The target was a DUF5640 domain-containing protein from a Verrucomicrobiota bacterium. Its site was a stretch of strands and adjoining loops, with hydrophobic side chains set among polar ones.

Target sequence: MLVSFCIVTGCGGASHQIVGSWRVGDDSTAMVWEFSNDGSVQMGTNRGRYSFGDNHRIKIETSIATSVYQMELVGDKMTLKDPNGSKLVLTKVK

The starting design was a helical minibinder of 89 residues: NLEDKETEEFVKSVKFKKESSRKLAAPLMITLRKQDPELFEKLKKALKSASPEQIERFEKMLEKVKGFSFLMKMVYVIDWLQKVKEENQ

The binder's fifth helix lay across the site, reaching target residues M31, W33, I64 and L88. All structures and outcomes described here were computed, by scoring predicted interfaces, and none was measured.

In the first round, P52->D in the binder's fourth helix scored about level with the start and was not kept. Neither proline nor aspartate made lasting contact with the target.

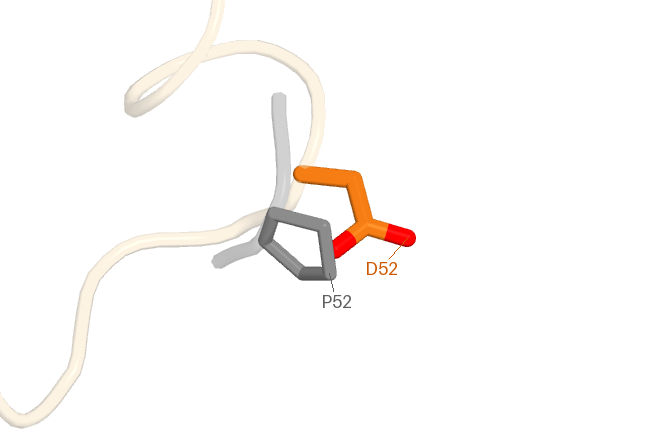
P52->D, with the old side chain in gray and the new in orange; target residues, blue in close-ups, are too distant to appear here. Dashes in these pictures mark polar contacts in a single prediction; the discussion ignores those that don't recur across predictions.

V75->M and I78->W, both in the fifth helix, together scored below the start. V75 had rested against the target's M31, W33 and L88, and I78 against its I64. The variant could not be placed with confidence. The larger side chains may have crowded the interface, though neither could be blamed alone.

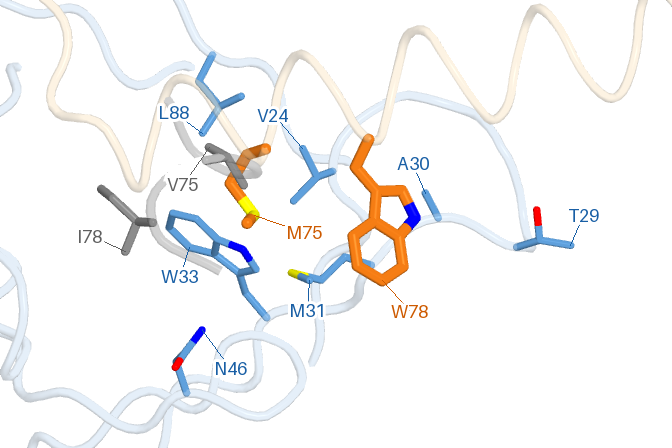
V75->M and I78->W, with target residues including M31, W33, N46 and L88.

F68->R, in the loop before the fifth helix, made the design more likely to bind, by the model, and was carried forward. The phenylalanine had found no regular partner, whereas arginine formed salt bridges with the target's D26 and D27. A long, positively charged side chain appeared to suit this acidic edge.

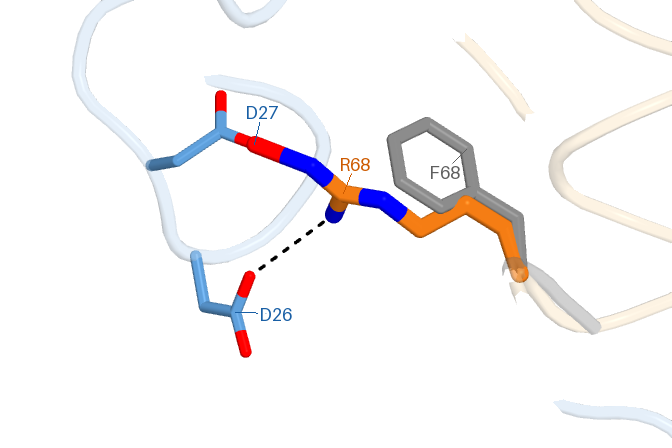
F68->R beside the target's D26 and D27.

The next round combined L71->V and L81->N, and scored far below the best design so far. L71 had nestled among the target's Y69, D82, S86, K87 and L88, with a backbone hydrogen bond to S86. Further along the fifth helix, L81 had covered the target's I64. No reliable pose emerged afterward, perhaps because shortening one leucine and making the other polar weakened two hydrophobic footholds at once.

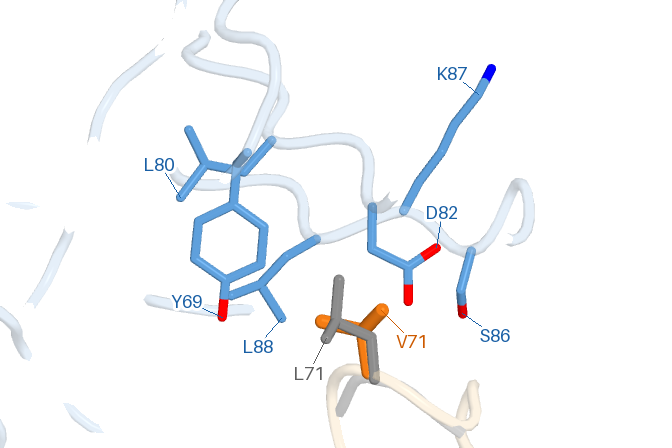
L71->V laid onto the earlier pose, among the target's Y69, L80, D82, S86, K87 and L88.

With Y76->Q, also in the fifth helix, the model judged binding much less likely. The tyrosine had lain against the target's M31, and without it the binder's placement became uncertain. Aromatic rings pair well with methionine, and glutamine probably could not supply the same broad face.

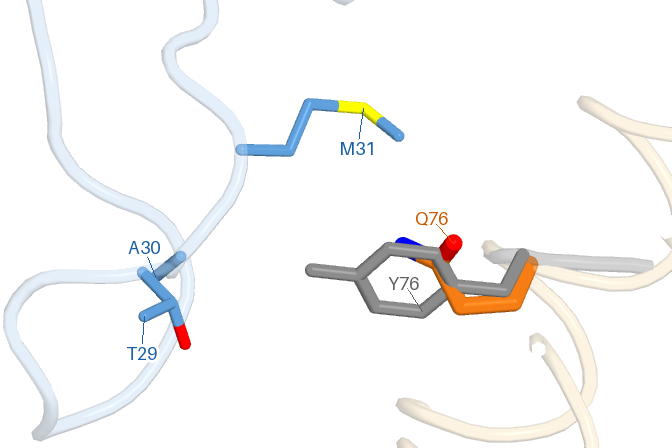
Y76->Q laid onto the earlier pose, near the target's T29, A30 and M31.

V75->F scored below the best design so far. The ring kept the target's W33 and reached its M43, but gave up valine's contacts with M31 and L88. The binder's D79 also lost touch with the target's M31, suggesting that the added bulk disturbed how the helix sat.

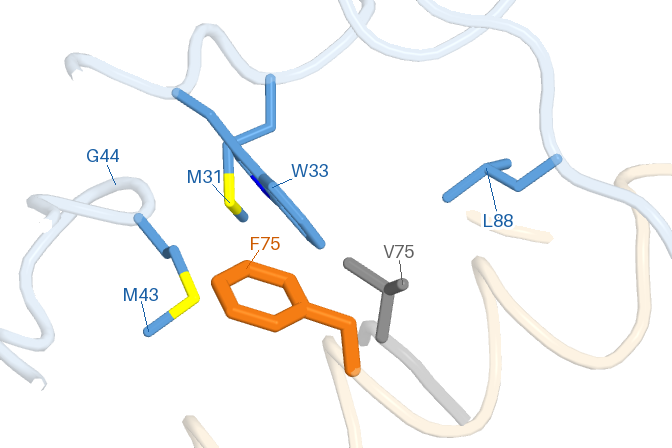
V75->F among the target's M31, W33, M43, G44 and L88.

T31->R in the second helix and M72->A in the fifth scored above the best design so far, and both were kept. Arginine brushed the target's N84 and S86, where threonine had made no lasting contact. Methionine had leaned on the target's V24 and L88, while alanine only grazed L88. These sparse contacts did not explain the gain, and neither edit was tested alone.

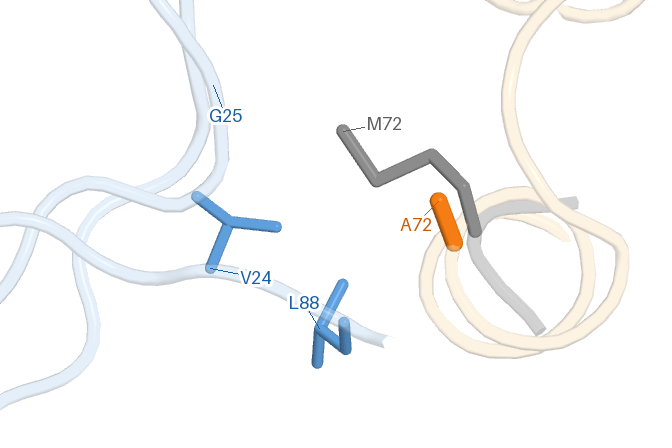
M72->A near the target's V24, G25 and L88.

The loop edits R68->E and S69->P left the design far less likely to bind, by the model. By now R68 only skimmed the target's V24, G25 and L88, but glutamate put a negative charge near its D27. Proline removed the hydrogen bond from binder S69 to the backbone of target K87. Binder L71 also lost its backbone bond to target S86, although binder R31 gained a bond to that serine. Repulsion and a stiffened loop could both have contributed.

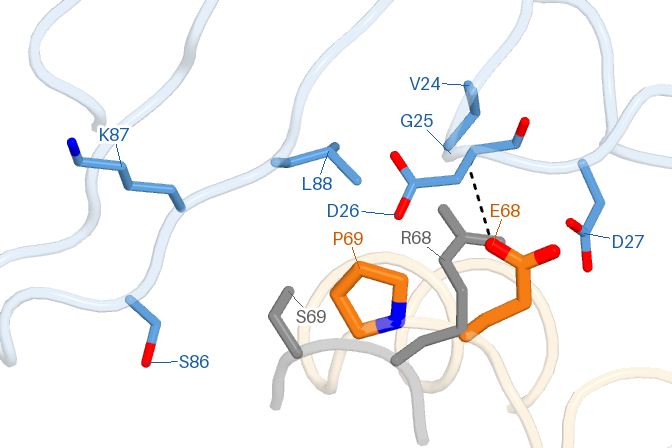
R68->E and S69->P, with target residues including D26, D27, S86 and K87.

Y76->F scored below the best design so far. At this stage the tyrosine both lay against the target's M31 and hydrogen-bonded to its backbone, and phenylalanine maintained neither contact. Since the two differ only by a hydroxyl, that group probably held the ring in place.

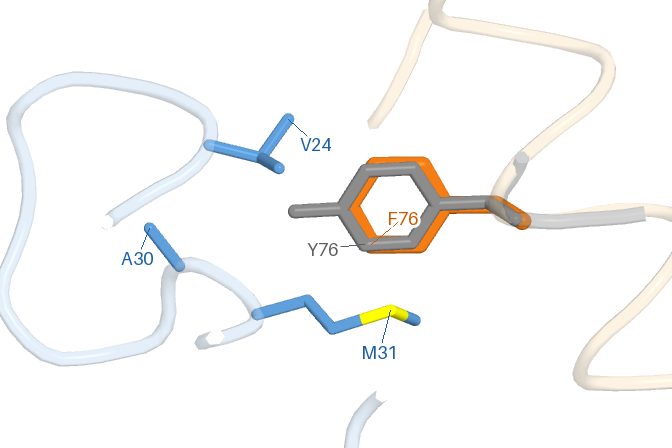
Y76->F near the target's V24, A30 and M31.

K83->Q and E86->D, near the end of the fifth helix, raised the modelled likelihood of binding and were carried forward. Both original residues had lightly touched the target's T45. Glutamine still did, while the shorter aspartate fell out of contact. No new interaction accounted for the improvement.

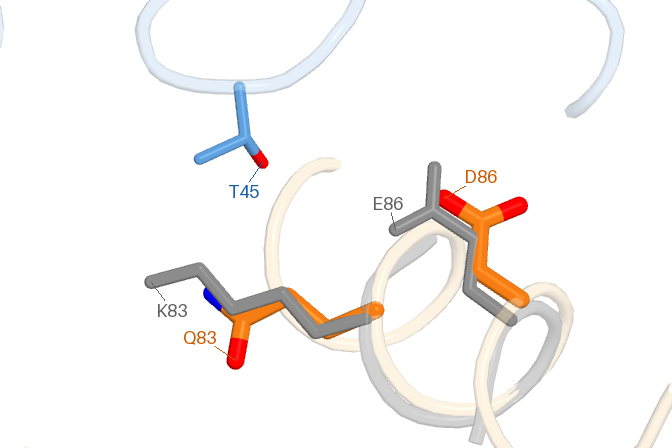
K83->Q and E86->D beside the target's T45.

Pairing K42->L in the third helix with D79->N in the fifth gave a score far below the best design so far. Lysine had donated a hydrogen bond to the backbone of the target's I64, which a leucine side chain cannot do. Asparagine preserved the contact with target M31 and added a backbone hydrogen bond to target N46, and binder R68 gained a bond to the backbone of target V24. The lost lysine bond was a plausible cause, but so was the lost charge at binder position 79.

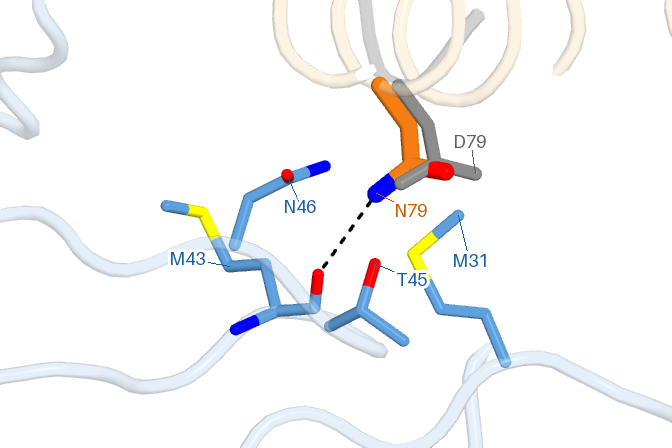
D79->N among the target's M31, M43, T45 and N46.

S13->K, in the first helix, left the predicted chance of binding essentially unchanged and was set aside. Neither side chain engaged the target.

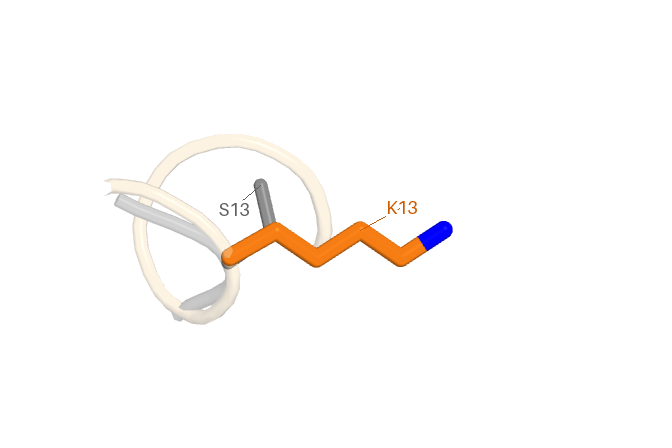
S13->K, with no target residue near enough to be drawn.

A round with Y76->W and L81->V scored far below the best design so far. Tryptophan covered the target's A30 and M31 but lacked tyrosine's backbone bond, while valine still met the target's I64. Elsewhere the binder gained contacts, including a salt bridge from R68 to target D27, yet lost the hydrogen bonds from K64 to the backbone of target T29 and from K85 to target S63. The new contacts apparently did not make up for the lost ones.

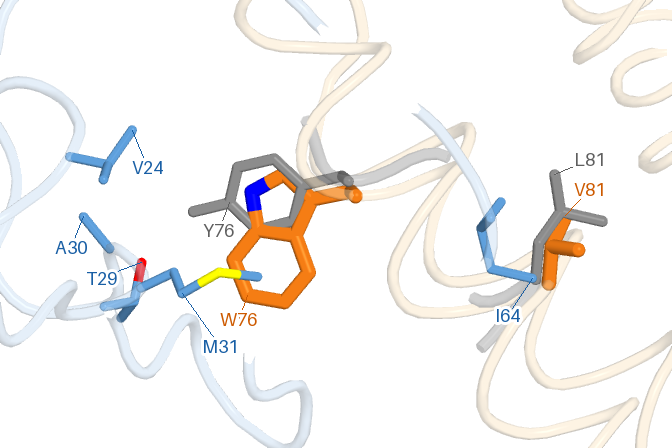
Y76->W and L81->V, with the target's V24, T29, A30, M31 and I64.

R68->N with I78->N made binding much less likely, by the model. I78 had rested on the target's I64 and A65. Its polar replacement bonded to target N46 instead, and binder N68 settled against target L88. The whole binder shifted, picking up new contacts but losing its bonds to the target backbone at I64 and T29. Removing a hydrophobic anchor may have let the helix slide.

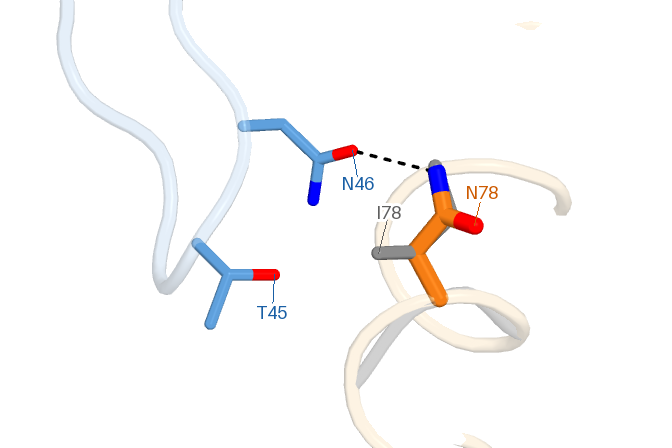
I78->N near the target's T45 and N46, with the old binder laid onto the new pose.

K85->G scored below the best design so far. It removed a hydrogen bond to the target's S63, and glycine, a poor helix former, may also have loosened the end of the fifth helix.

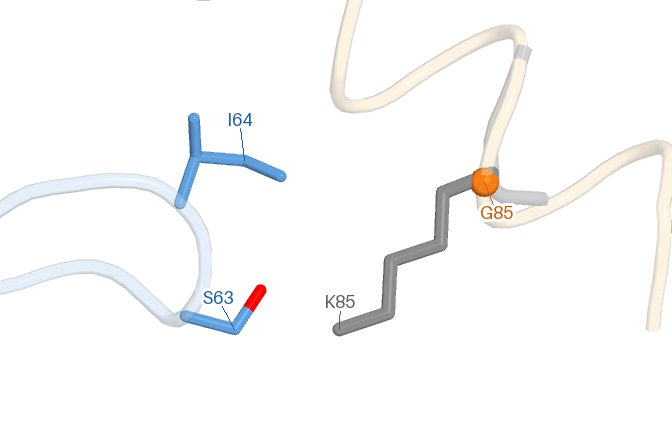
K85->G beside the target's S63 and I64.

After K64->I in the fourth helix and D79->Q in the fifth, the model found the design far less likely to bind. Isoleucine could not replace lysine's hydrogen bond to the backbone of target T29, while glutamine stayed against target M31. Again a lysine bond and the charge of binder D79 had gone together, so their effects could not be separated.

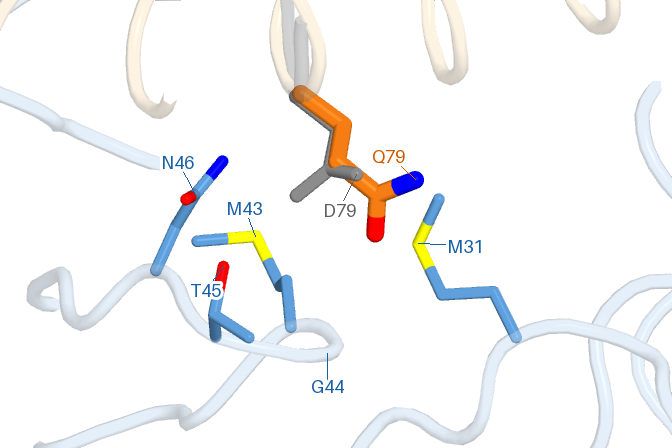
D79->Q among the target's M31, M43, G44, T45 and N46.

R31->M in the binder scored on a par with the best design so far and was not adopted. Only a faint contact with the target's S86 disappeared, suggesting that the arginine itself contributed little.

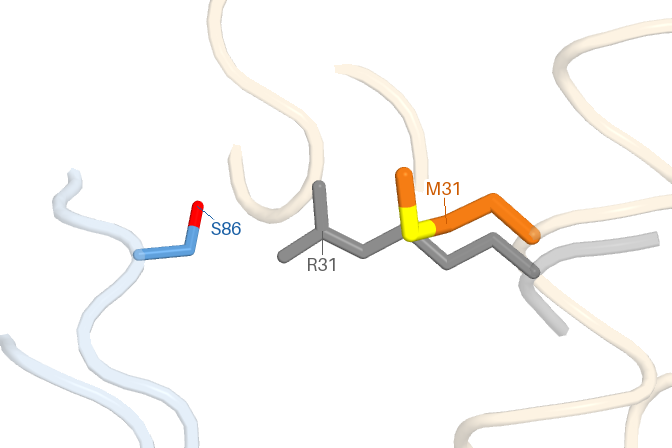
R31->M near the target's S86.

A72->N and V75->L together scored far below the best design so far. Asparagine only grazed the target's V24 and L88, while leucine added both to valine's partners, M31 and W33. However, the binder's K64 and S69 lost their bonds to the target backbone, and its L71 parted from target Y69. Extra bulk under the helix seemed to disturb the contacts around it.

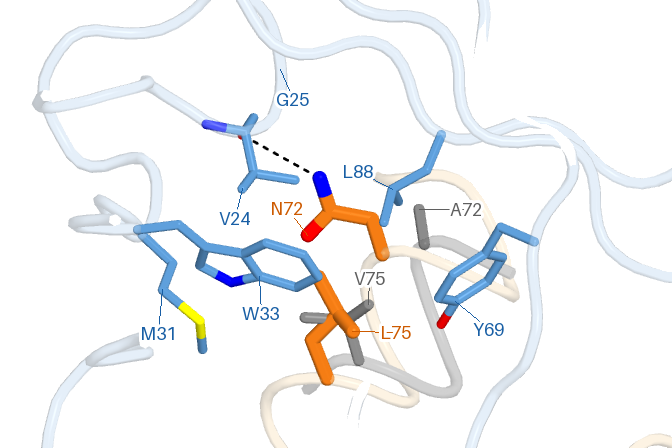
V75->L and A72->N, with target residues including V24, M31, W33, Y69 and L88.

The best design overall carried T31->R, F68->R, M72->A, K83->Q and E86->D. It scored far above the start, and its interface was predicted with confidence.

Final sequence: NLEDKETEEFVKSVKFKKESSRKLAAPLMIRLRKQDPELFEKLKKALKSASPEQIERFEKMLEKVKGRSFLAKMVYVIDWLQQVKDENQ

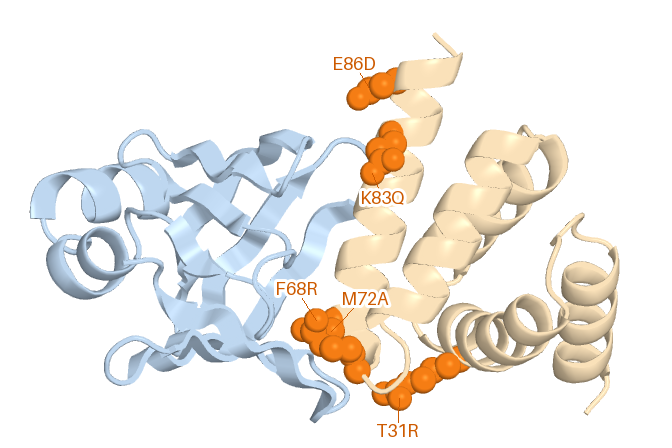
The final complex, with the target in pale blue, the binder in pale orange and the side chains that differ from the start as orange spheres.

The predictions favored a binder helix with a closely fitted hydrophobic face: L71 against the target's Y69 and L88, a compact V75 against its M31 and W33, and I78 and L81 over its I64. Binder position 76 did best as tyrosine, offering both a ring and a hydrogen bond to the target's M31. Arginine was preferred at binder position 68, near the target's acidic D26 and D27, and alanine sufficed at 72.

Around that core, the favored design made hydrogen bonds from K42, K64 and S69 to the target backbone, from Q82 and K85 to target S63, and from Q35 to target N84, although Q35 and Q82 were never varied. The predictions argued against enlarging the binder's V75, replacing Y76 or stripping away the K85 side chain. On the less certain evidence of paired edits, they also disfavored a negative charge at 68, proline at 69, a shorter side chain at 71, polar residues at 78 and 81, a neutral amide at 79, and hydrophobic replacements for K42 and K64.